# Improving a nanobody against Xcc1710-like domain-containing protein, one mutation at a time

The target is Xcc1710-like domain-containing protein, or possibly one domain of it.

Target sequence: MPLNQEHPDYTYALRAADGRHAKVNEQILQQSFILMPDELVEHWPVPSLGQLQPAHMDAVLALNPAVILLGTGERQQFPSTDVLAACLTRGIGLEAMTNAAAARTYNVLASEGRRVALAMIVGG

Starting nanobody sequence: QVQLQESGGGLVQPGGSLRLSCAASGSISDFQGVGWYRQPPGKQREWVATIIEDGETLYADSVKGRFAISRDNAKNTVYLQMNDLKPEDTAVYYCNAVERFDTSWGQGTQVTVSS

Computed backbone of the complex, before any changes:
Amino acid sequence: MPLNQEHPDYTYALRAADGRHAKVNEQILQQSFILMPDELVEHWPVPSLGQLQPAHMDAVLALNPAVILLGTGERQQFPSTDVLAACLTRGIGLEAMTNAAAARTYNVLASEGRRVALAMIVGG
Amino acid sequence: QVQLQESGGGLVQPGGSLRLSCAASGSISDFQGVGWYRQPPGKQREWVATIIEDGETLYADSVKGRFAISRDNAKNTVYLQMNDLKPEDTAVYYCNAVERFDTSWGQGTQVTVSS
Repeated sequence: MPLNQEHPDYTYALRAADGRHAKVNEQILQQSFILMPDELVEHWPVPSLGQLQPAHMDAVLALNPAVILLGTGERQQFPSTDVLAACLTRGIGLEAMTNAAAARTYNVLASEGRRVALAMIVGG
Repeated sequence: QVQLQESGGGLVQPGGSLRLSCAASGSISDFQGVGWYRQPPGKQREWVATIIEDGETLYADSVKGRFAISRDNAKNTVYLQMNDLKPEDTAVYYCNAVERFDTSWGQGTQVTVSS
């Protein structure tokens, strides 16, 4: 279901998201990615939650986020404790949710001027 | 945003022990994690230990085997038991709580390990 964002104060808005696709502004992404309000990293080498390792969070943490949203696809799933620990030992939270919920939450936080990073797992 | 108050710091001899407390103004059962950090004199703040919402504990290499982090959800308090203290453990110790979308820090408590 598409998300309606009329006039964002930030560069990258999520227009739609599910387990197979995301629309960032006018761009369709079919592979996992990392998104900040002012930066898009189009390739994040995490094709599924089961393959997510702590080291994959290095690319996300390098963007210096205040909070991380993890989109886990069509269903909410939880990362391993090691992945969560990679964020928490730096004092940064990691919130796992469906891709649709992550997209809505990202847009809200970005519109509030927060340094939110969205790491979205997209299959296919 | 939750308020955090550290206590339990002080002056202690090498080899001694202290227990730090971090009291939260809200329920800590809702926190994703609570950590202890320290800032030695003239150095940057460094991570010490973290307790995650599922109860798993993690420690920096420099404190493994000597420090133990724990929590009491009924008292909304997280503890850092520090044993076999060394002069290099001298620092201001800070508590950090990670809740949904927010992070909170305490004001710090001084630990001094000296003869």

Everything below is computed, structures and outcomes alike: each verdict comes from a predicted interface, not from a measured affinity.

## 1. Phe101Tyr

Here is the call for Phe101Tyr, judged against the starting design: predicted binding is flat, and the incumbent stays. Phe101 sits in the binder's CDR3, where its ring lies against the target's Leu69, Glu95, Thr105 and Leu109 while its backbone hydrogen-bonds to the target's Arg114. Tyr101 keeps the backbone bond and the contacts with Glu95 and Thr105, but loses the two leucines. The ring itself survives, which may be why so little changes.

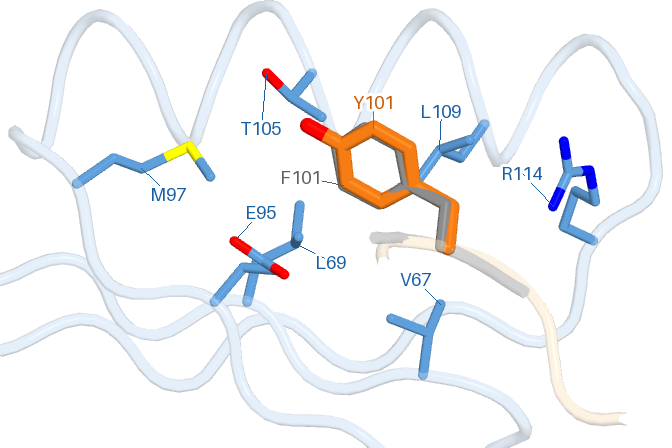
Phe101Tyr in close-up, with the old side chain in gray, the new one in orange and target residues, including Glu95, Thr105 and Arg114, in blue. Here and below, any dashes link polar atoms that lie close in one sampled model; only those that persist from model to model count as bonds in the text.

## 2. Gly33Glu

With Gly33Glu, the binder may well bind the target far less avidly, by prediction, so the incumbent stays. Gly33, in CDR1, has only a glancing contact with the target's helical Leu88. With Glu33 in its place, the model no longer settles on a reliable arrangement of the two proteins, so there are no new contacts to interpret. A likely reason is that a bulky, charged side chain is hard to fit where there was none, beside a greasy leucine.

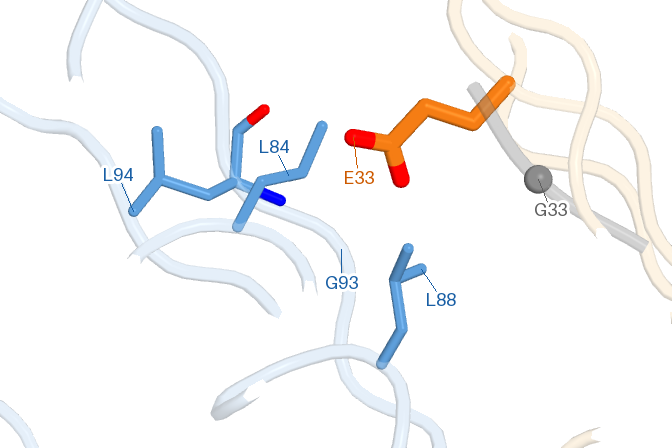
Gly33Glu in close-up, near the target's Leu88 and Leu94.

## 3. Arg100Tyr

Probably, Arg100Tyr leaves the binder binding the target less tightly, so the incumbent stays. Arg100, in CDR3, rests against the target's Glu95, on a strand, and forms a salt bridge with it. Tyr100 still touches Glu95 but has no positive charge to pair with it. The salt bridge between the binder's Asp102 and the target's Arg114 disappears as well, so the predicted loss can't be pinned on position 100's own contacts alone.

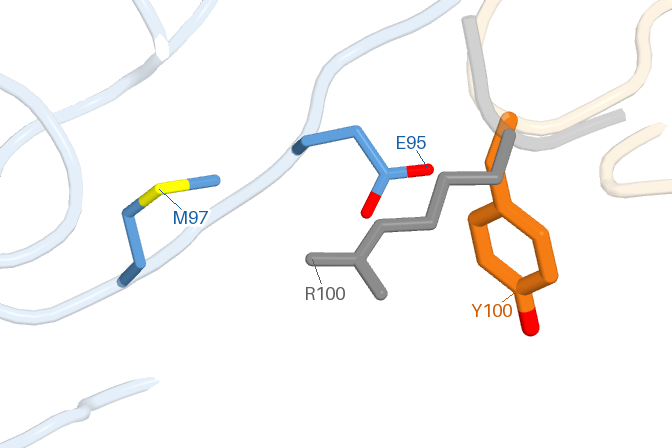
Arg100Tyr in close-up, facing the target's Glu95.

## 4. Gln32Arg

Here is the call for Gln32Arg: predicted binding is up, and this design becomes the new incumbent. Gln32, in CDR1, touches the target's Leu84, Leu88, Gly93 and Leu94, and its side chain hydrogen-bonds to the backbone of Leu94. Arg32 gives all of that up for a salt bridge with the target's Glu95. Thr103 of the binder also loses its hydrogen bond to the backbone of the target's Gly91. The new charge pairing plausibly outweighs these losses.

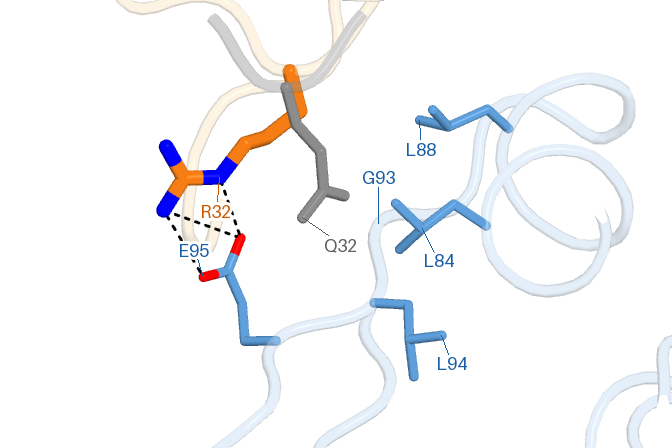
Gln32Arg in close-up, with the target's Glu95, Leu88 and Leu94.

## 5. Arg32Asn

With Arg32Asn, the binder may well bind the target much less avidly than the incumbent, which stays. The mutation returns to the CDR1 position that has just changed. Asn32 still reaches the target's Glu95, but through a hydrogen bond instead of a salt bridge. Thr103 regains its bond to the backbone of the target's Gly91, yet the prediction still falls sharply. Asparagine is polar but uncharged, which probably makes it a weaker partner for an acidic residue.

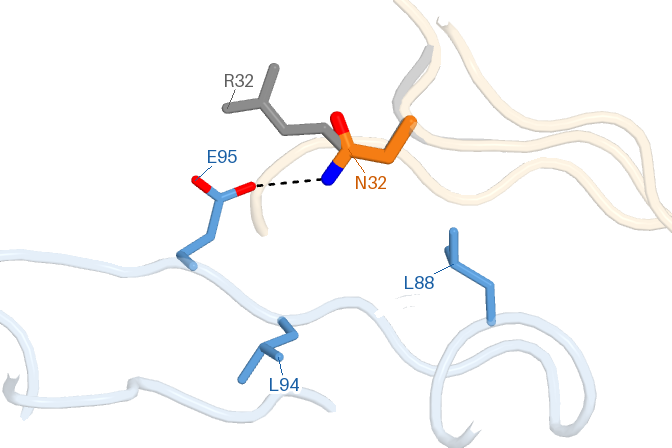
Arg32Asn in close-up, next to the target's Glu95.

## 6. Thr103Asn

Probably, Thr103Asn leaves the binder binding the target just as tightly, so the incumbent stays. In the incumbent, Thr103 of CDR3 only grazes the target's Ala66 and Gly91, both in loops. Asn103 hydrogen-bonds through its side chain to the backbone of Ala66, and the binder's Tyr37 now rests against the target's Arg90. Meanwhile, the salt bridge between the binder's Asp102 and the target's Arg114 is lost. Gains and loss may roughly cancel.

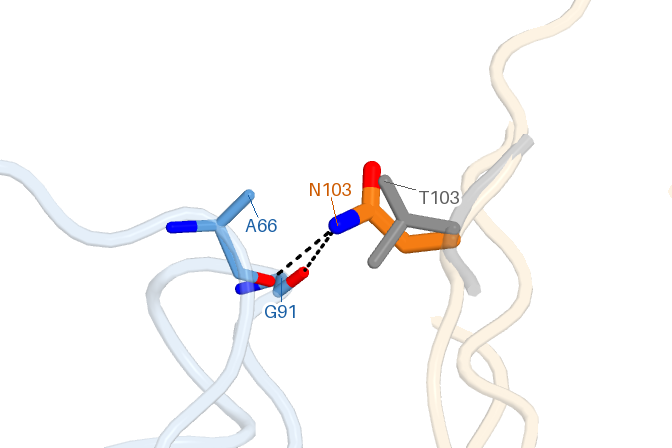
Thr103Asn in close-up, beside the target's Ala66 and Gly91.

## 7. Asp54Ser

Here is the call for Asp54Ser: predicted binding is flat, and the incumbent stays. Asp54, in CDR2, is at the edge of the interface, with a slight contact to the target's helical Thr81. The smaller Ser54 makes no lasting contact with the target at all. Since the aspartate was contributing little here, losing it probably costs little.

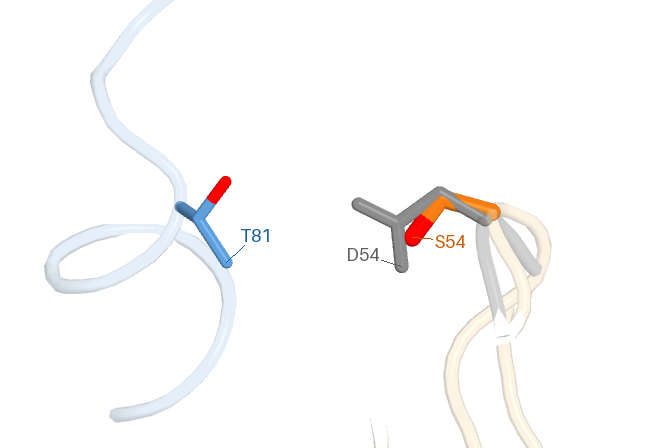
Asp54Ser in close-up, near the target's Thr81.

## 8. Phe101Gln

With Phe101Gln, the binder may well bind the target far less avidly, by prediction, and the incumbent stays. Phe101 rests its ring against the target's Glu95 and Thr105, with its backbone bonded to Arg114. Gln101 keeps that backbone bond, but its side chain loses both of the other contacts. The tyrosine tried here earlier kept them and was predicted to hold level, so what this site seems to need is an aromatic ring.

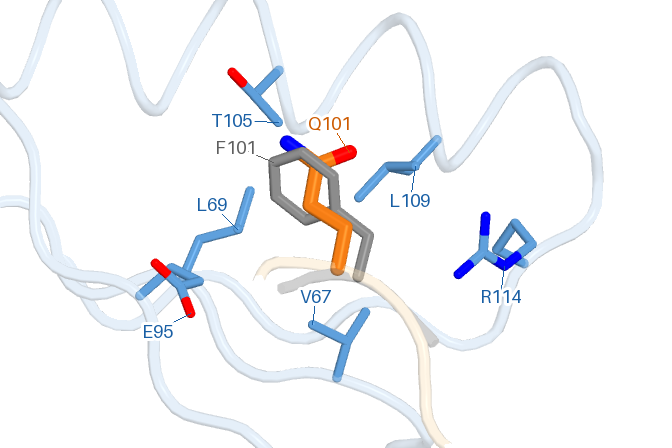
Phe101Gln in close-up, among the target's Glu95, Thr105 and Arg114.

## 9. Thr50Gln

Probably, Thr50Gln leaves the binder binding the target less tightly, so the incumbent stays. Thr50, in CDR2, lightly touches the target's Leu88 and Thr89, neighbors on a helix. Gln50 makes firmer contact with Leu88, and the binder's Thr103 regains its hydrogen bond to the backbone of the target's Gly91. On paper both changes look like gains, so the contacts don't explain the predicted drop.

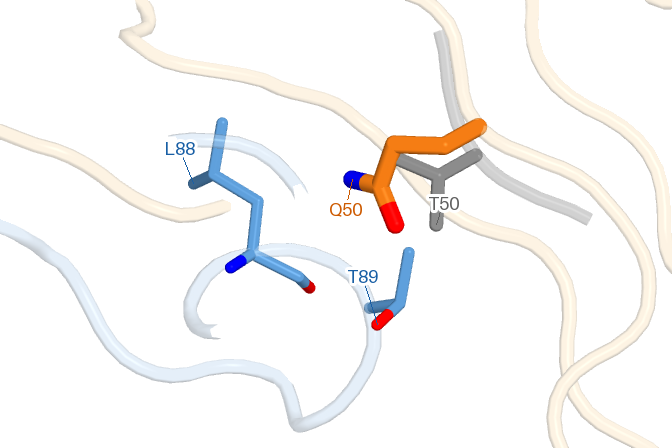
Thr50Gln in close-up, against the target's Leu88 and Thr89.

## 10. Glu56Leu

Here is the call for Glu56Leu: predicted binding is flat, and the incumbent stays. Glu56, in CDR2, has a faint contact with the target's Thr81, and Leu56 has much the same. Swapping a charged side chain for a greasy one makes no visible difference, probably because neither engages the target closely.

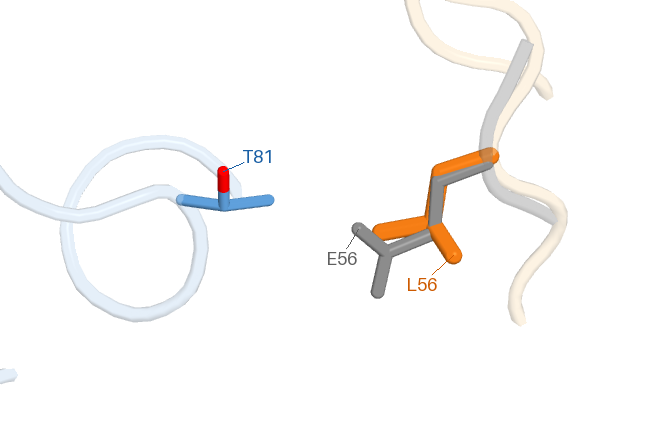
Glu56Leu in close-up, near the target's Thr81.

## 11. Arg32Val

With Arg32Val, the binder may well bind the target much less avidly, by prediction, so the incumbent stays. Arg32 holds the target's Glu95 in a salt bridge. Val32 abandons Glu95 and settles against Leu88 instead, while the binder's Ile52 gains contact with the target's Leu84. These extra greasy contacts don't appear to make up for the lost charge pairing.

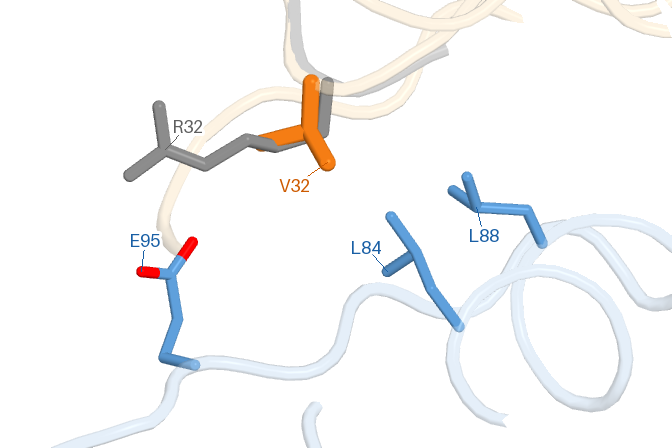
Arg32Val in close-up, between the target's Leu88 and Glu95.

## 12. Arg100Tyr

Probably, Arg100Tyr leaves the binder binding the target far less tightly, so the incumbent stays. The same mutation was tried before Arg32 was in place; now it is tested alongside it. Once more, Tyr100 keeps contact with the target's Glu95 but loses the salt bridge. This time no other contact changes, which points more directly to the missing charge at position 100.

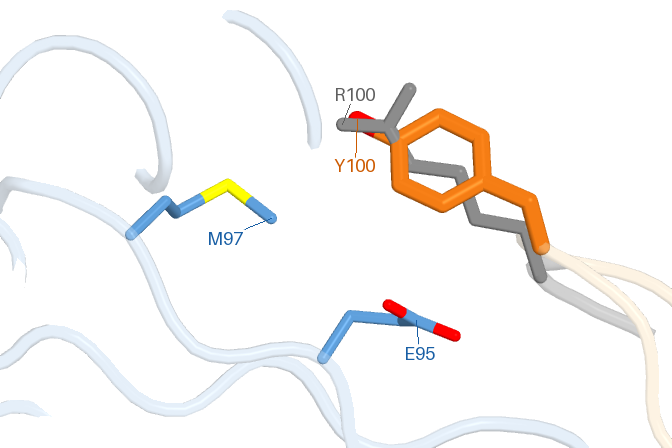
Arg100Tyr in close-up, in the design carrying Arg32, facing the target's Glu95.

## 13. Arg32Tyr

Here is the call for Arg32Tyr: predicted binding is sharply down, and the incumbent stays. Tyr32 both hydrogen-bonds to the target's Glu95 and lies against it, and Thr103 regains its bond to the backbone of Gly91. However, the salt bridge from Arg32 is gone, and so is the one between the binder's Asp102 and the target's Arg114. Tyrosine can touch Glu95 but cannot balance its charge, a likely part of the reason.

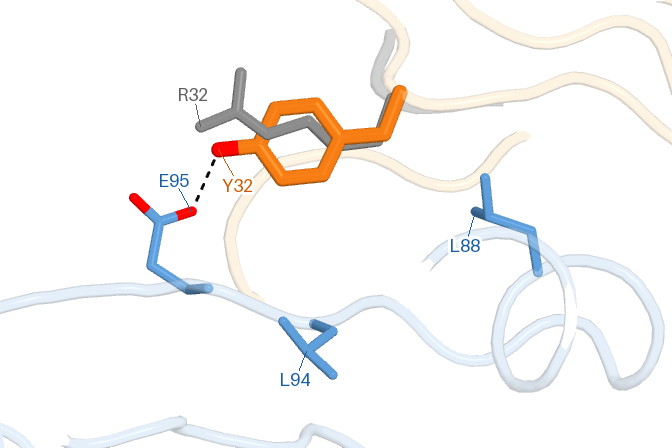
Arg32Tyr in close-up, with the target's Glu95 and Leu88.

## 14. Leu58Tyr

With Leu58Tyr, the binder may well bind the target more avidly, by prediction, and this design becomes the new incumbent. Leu58, in CDR2, rests against the target's Ala85. Tyr58 keeps that contact and adds a hydrogen bond to Asp82 on the same helix. Nearby, Thr50 now sits against Leu88, Asp54 hydrogen-bonds to Thr81, and Glu56 makes firmer contact with Thr81. In exchange, the binder's Tyr37 loses a hydrogen bond to the backbone of Leu88 and its contact with Thr89. Tyrosine's mix of ring and polar group plausibly suits this spot.

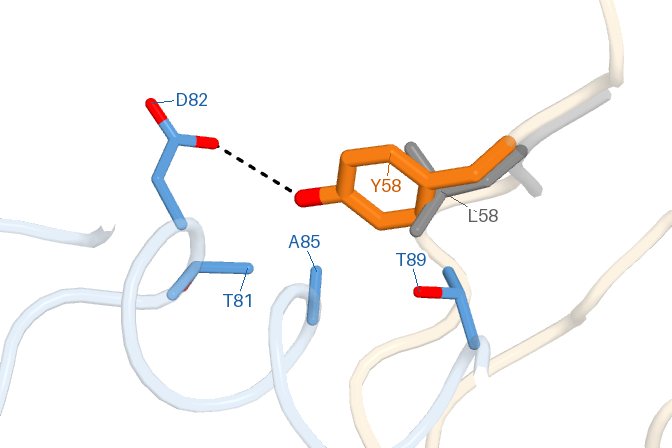
Leu58Tyr in close-up, with the target's Asp82, Ala85 and Thr81.

## 15. Arg100Tyr

Probably, Arg100Tyr leaves the binder binding the target far less tightly, so the incumbent stays. This is the mutation's third appearance, now with Tyr58 also present. The change in contacts is familiar: Tyr100 still touches the target's Glu95, and the salt bridge is lost. The new CDR2 contacts don't appear to compensate for the missing positive charge.

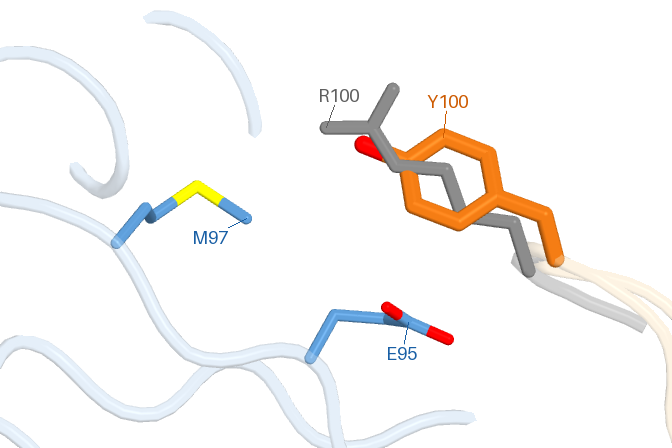
Arg100Tyr in close-up, in the design carrying Arg32 and Tyr58, facing the target's Glu95.

## 16. Asn96Leu

Here is the call for Asn96Leu: predicted binding is flat, and the incumbent stays. Asn96, in CDR3, only brushes the target's Gly91. Leu96 presses against it more firmly, but the binder's Thr103 loses its hydrogen bond to the backbone of that same glycine. One modest gain and one modest loss may offset each other.

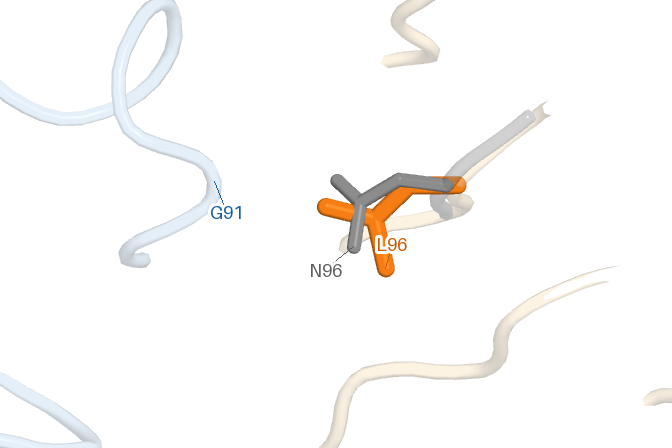
Asn96Leu in close-up, beside the target's Gly91.

## The final design

The best design is the one reached at step 14, which carries Gln32Arg and Leu58Tyr. It is predicted to bind far better than the starting nanobody, though whether it truly binds is unknown.

Final nanobody sequence: QVQLQESGGGLVQPGGSLRLSCAASGSISDFRGVGWYRQPPGKQREWVATIIEDGETYYADSVKGRFAISRDNAKNTVYLQMNDLKPEDTAVYYCNAVERFDTSWGQGTQVTVSS

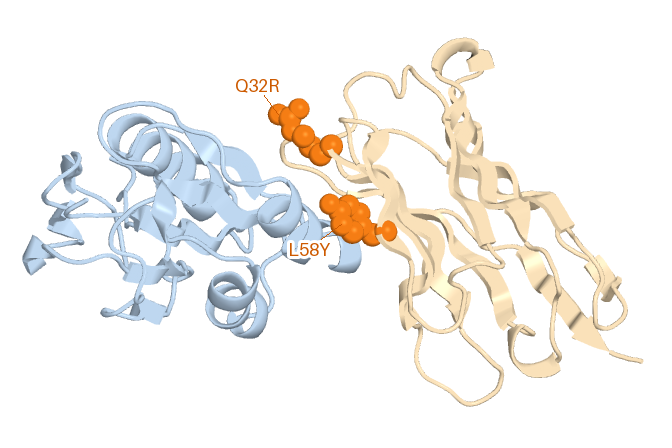
The whole final complex, with the target in pale blue, the binder in pale orange and the side chains that differ from the start, at positions 32 and 58, as orange spheres.

## What this target wants from a binder

The predictions favor positive charge around the target's Glu95. Arginine at position 32 is modelled as better than glutamine, asparagine, valine or tyrosine, and arginine at position 100 beats tyrosine in all three designs where the swap was tried. Neither arginine appears to replace the other. Lysine was tried at neither position, so whether any positive charge would do remains open.

Position 101 favors an aromatic ring: phenylalanine and tyrosine come out level, while glutamine falls far behind. At position 58, tyrosine is favored over leucine, apparently for combining contact with Ala85 and a hydrogen bond to Asp82, though several neighboring contacts shifted too.

The predictions advise against glutamate at position 33 and, for reasons the contacts leave unclear, glutamine at position 50. Positions 54, 56, 96 and 103 tolerated the single substitution tried at each. For 54 and 56, that was before Tyr58 arrived and their contacts with Thr81 strengthened, so their tolerance may not carry over to the final design.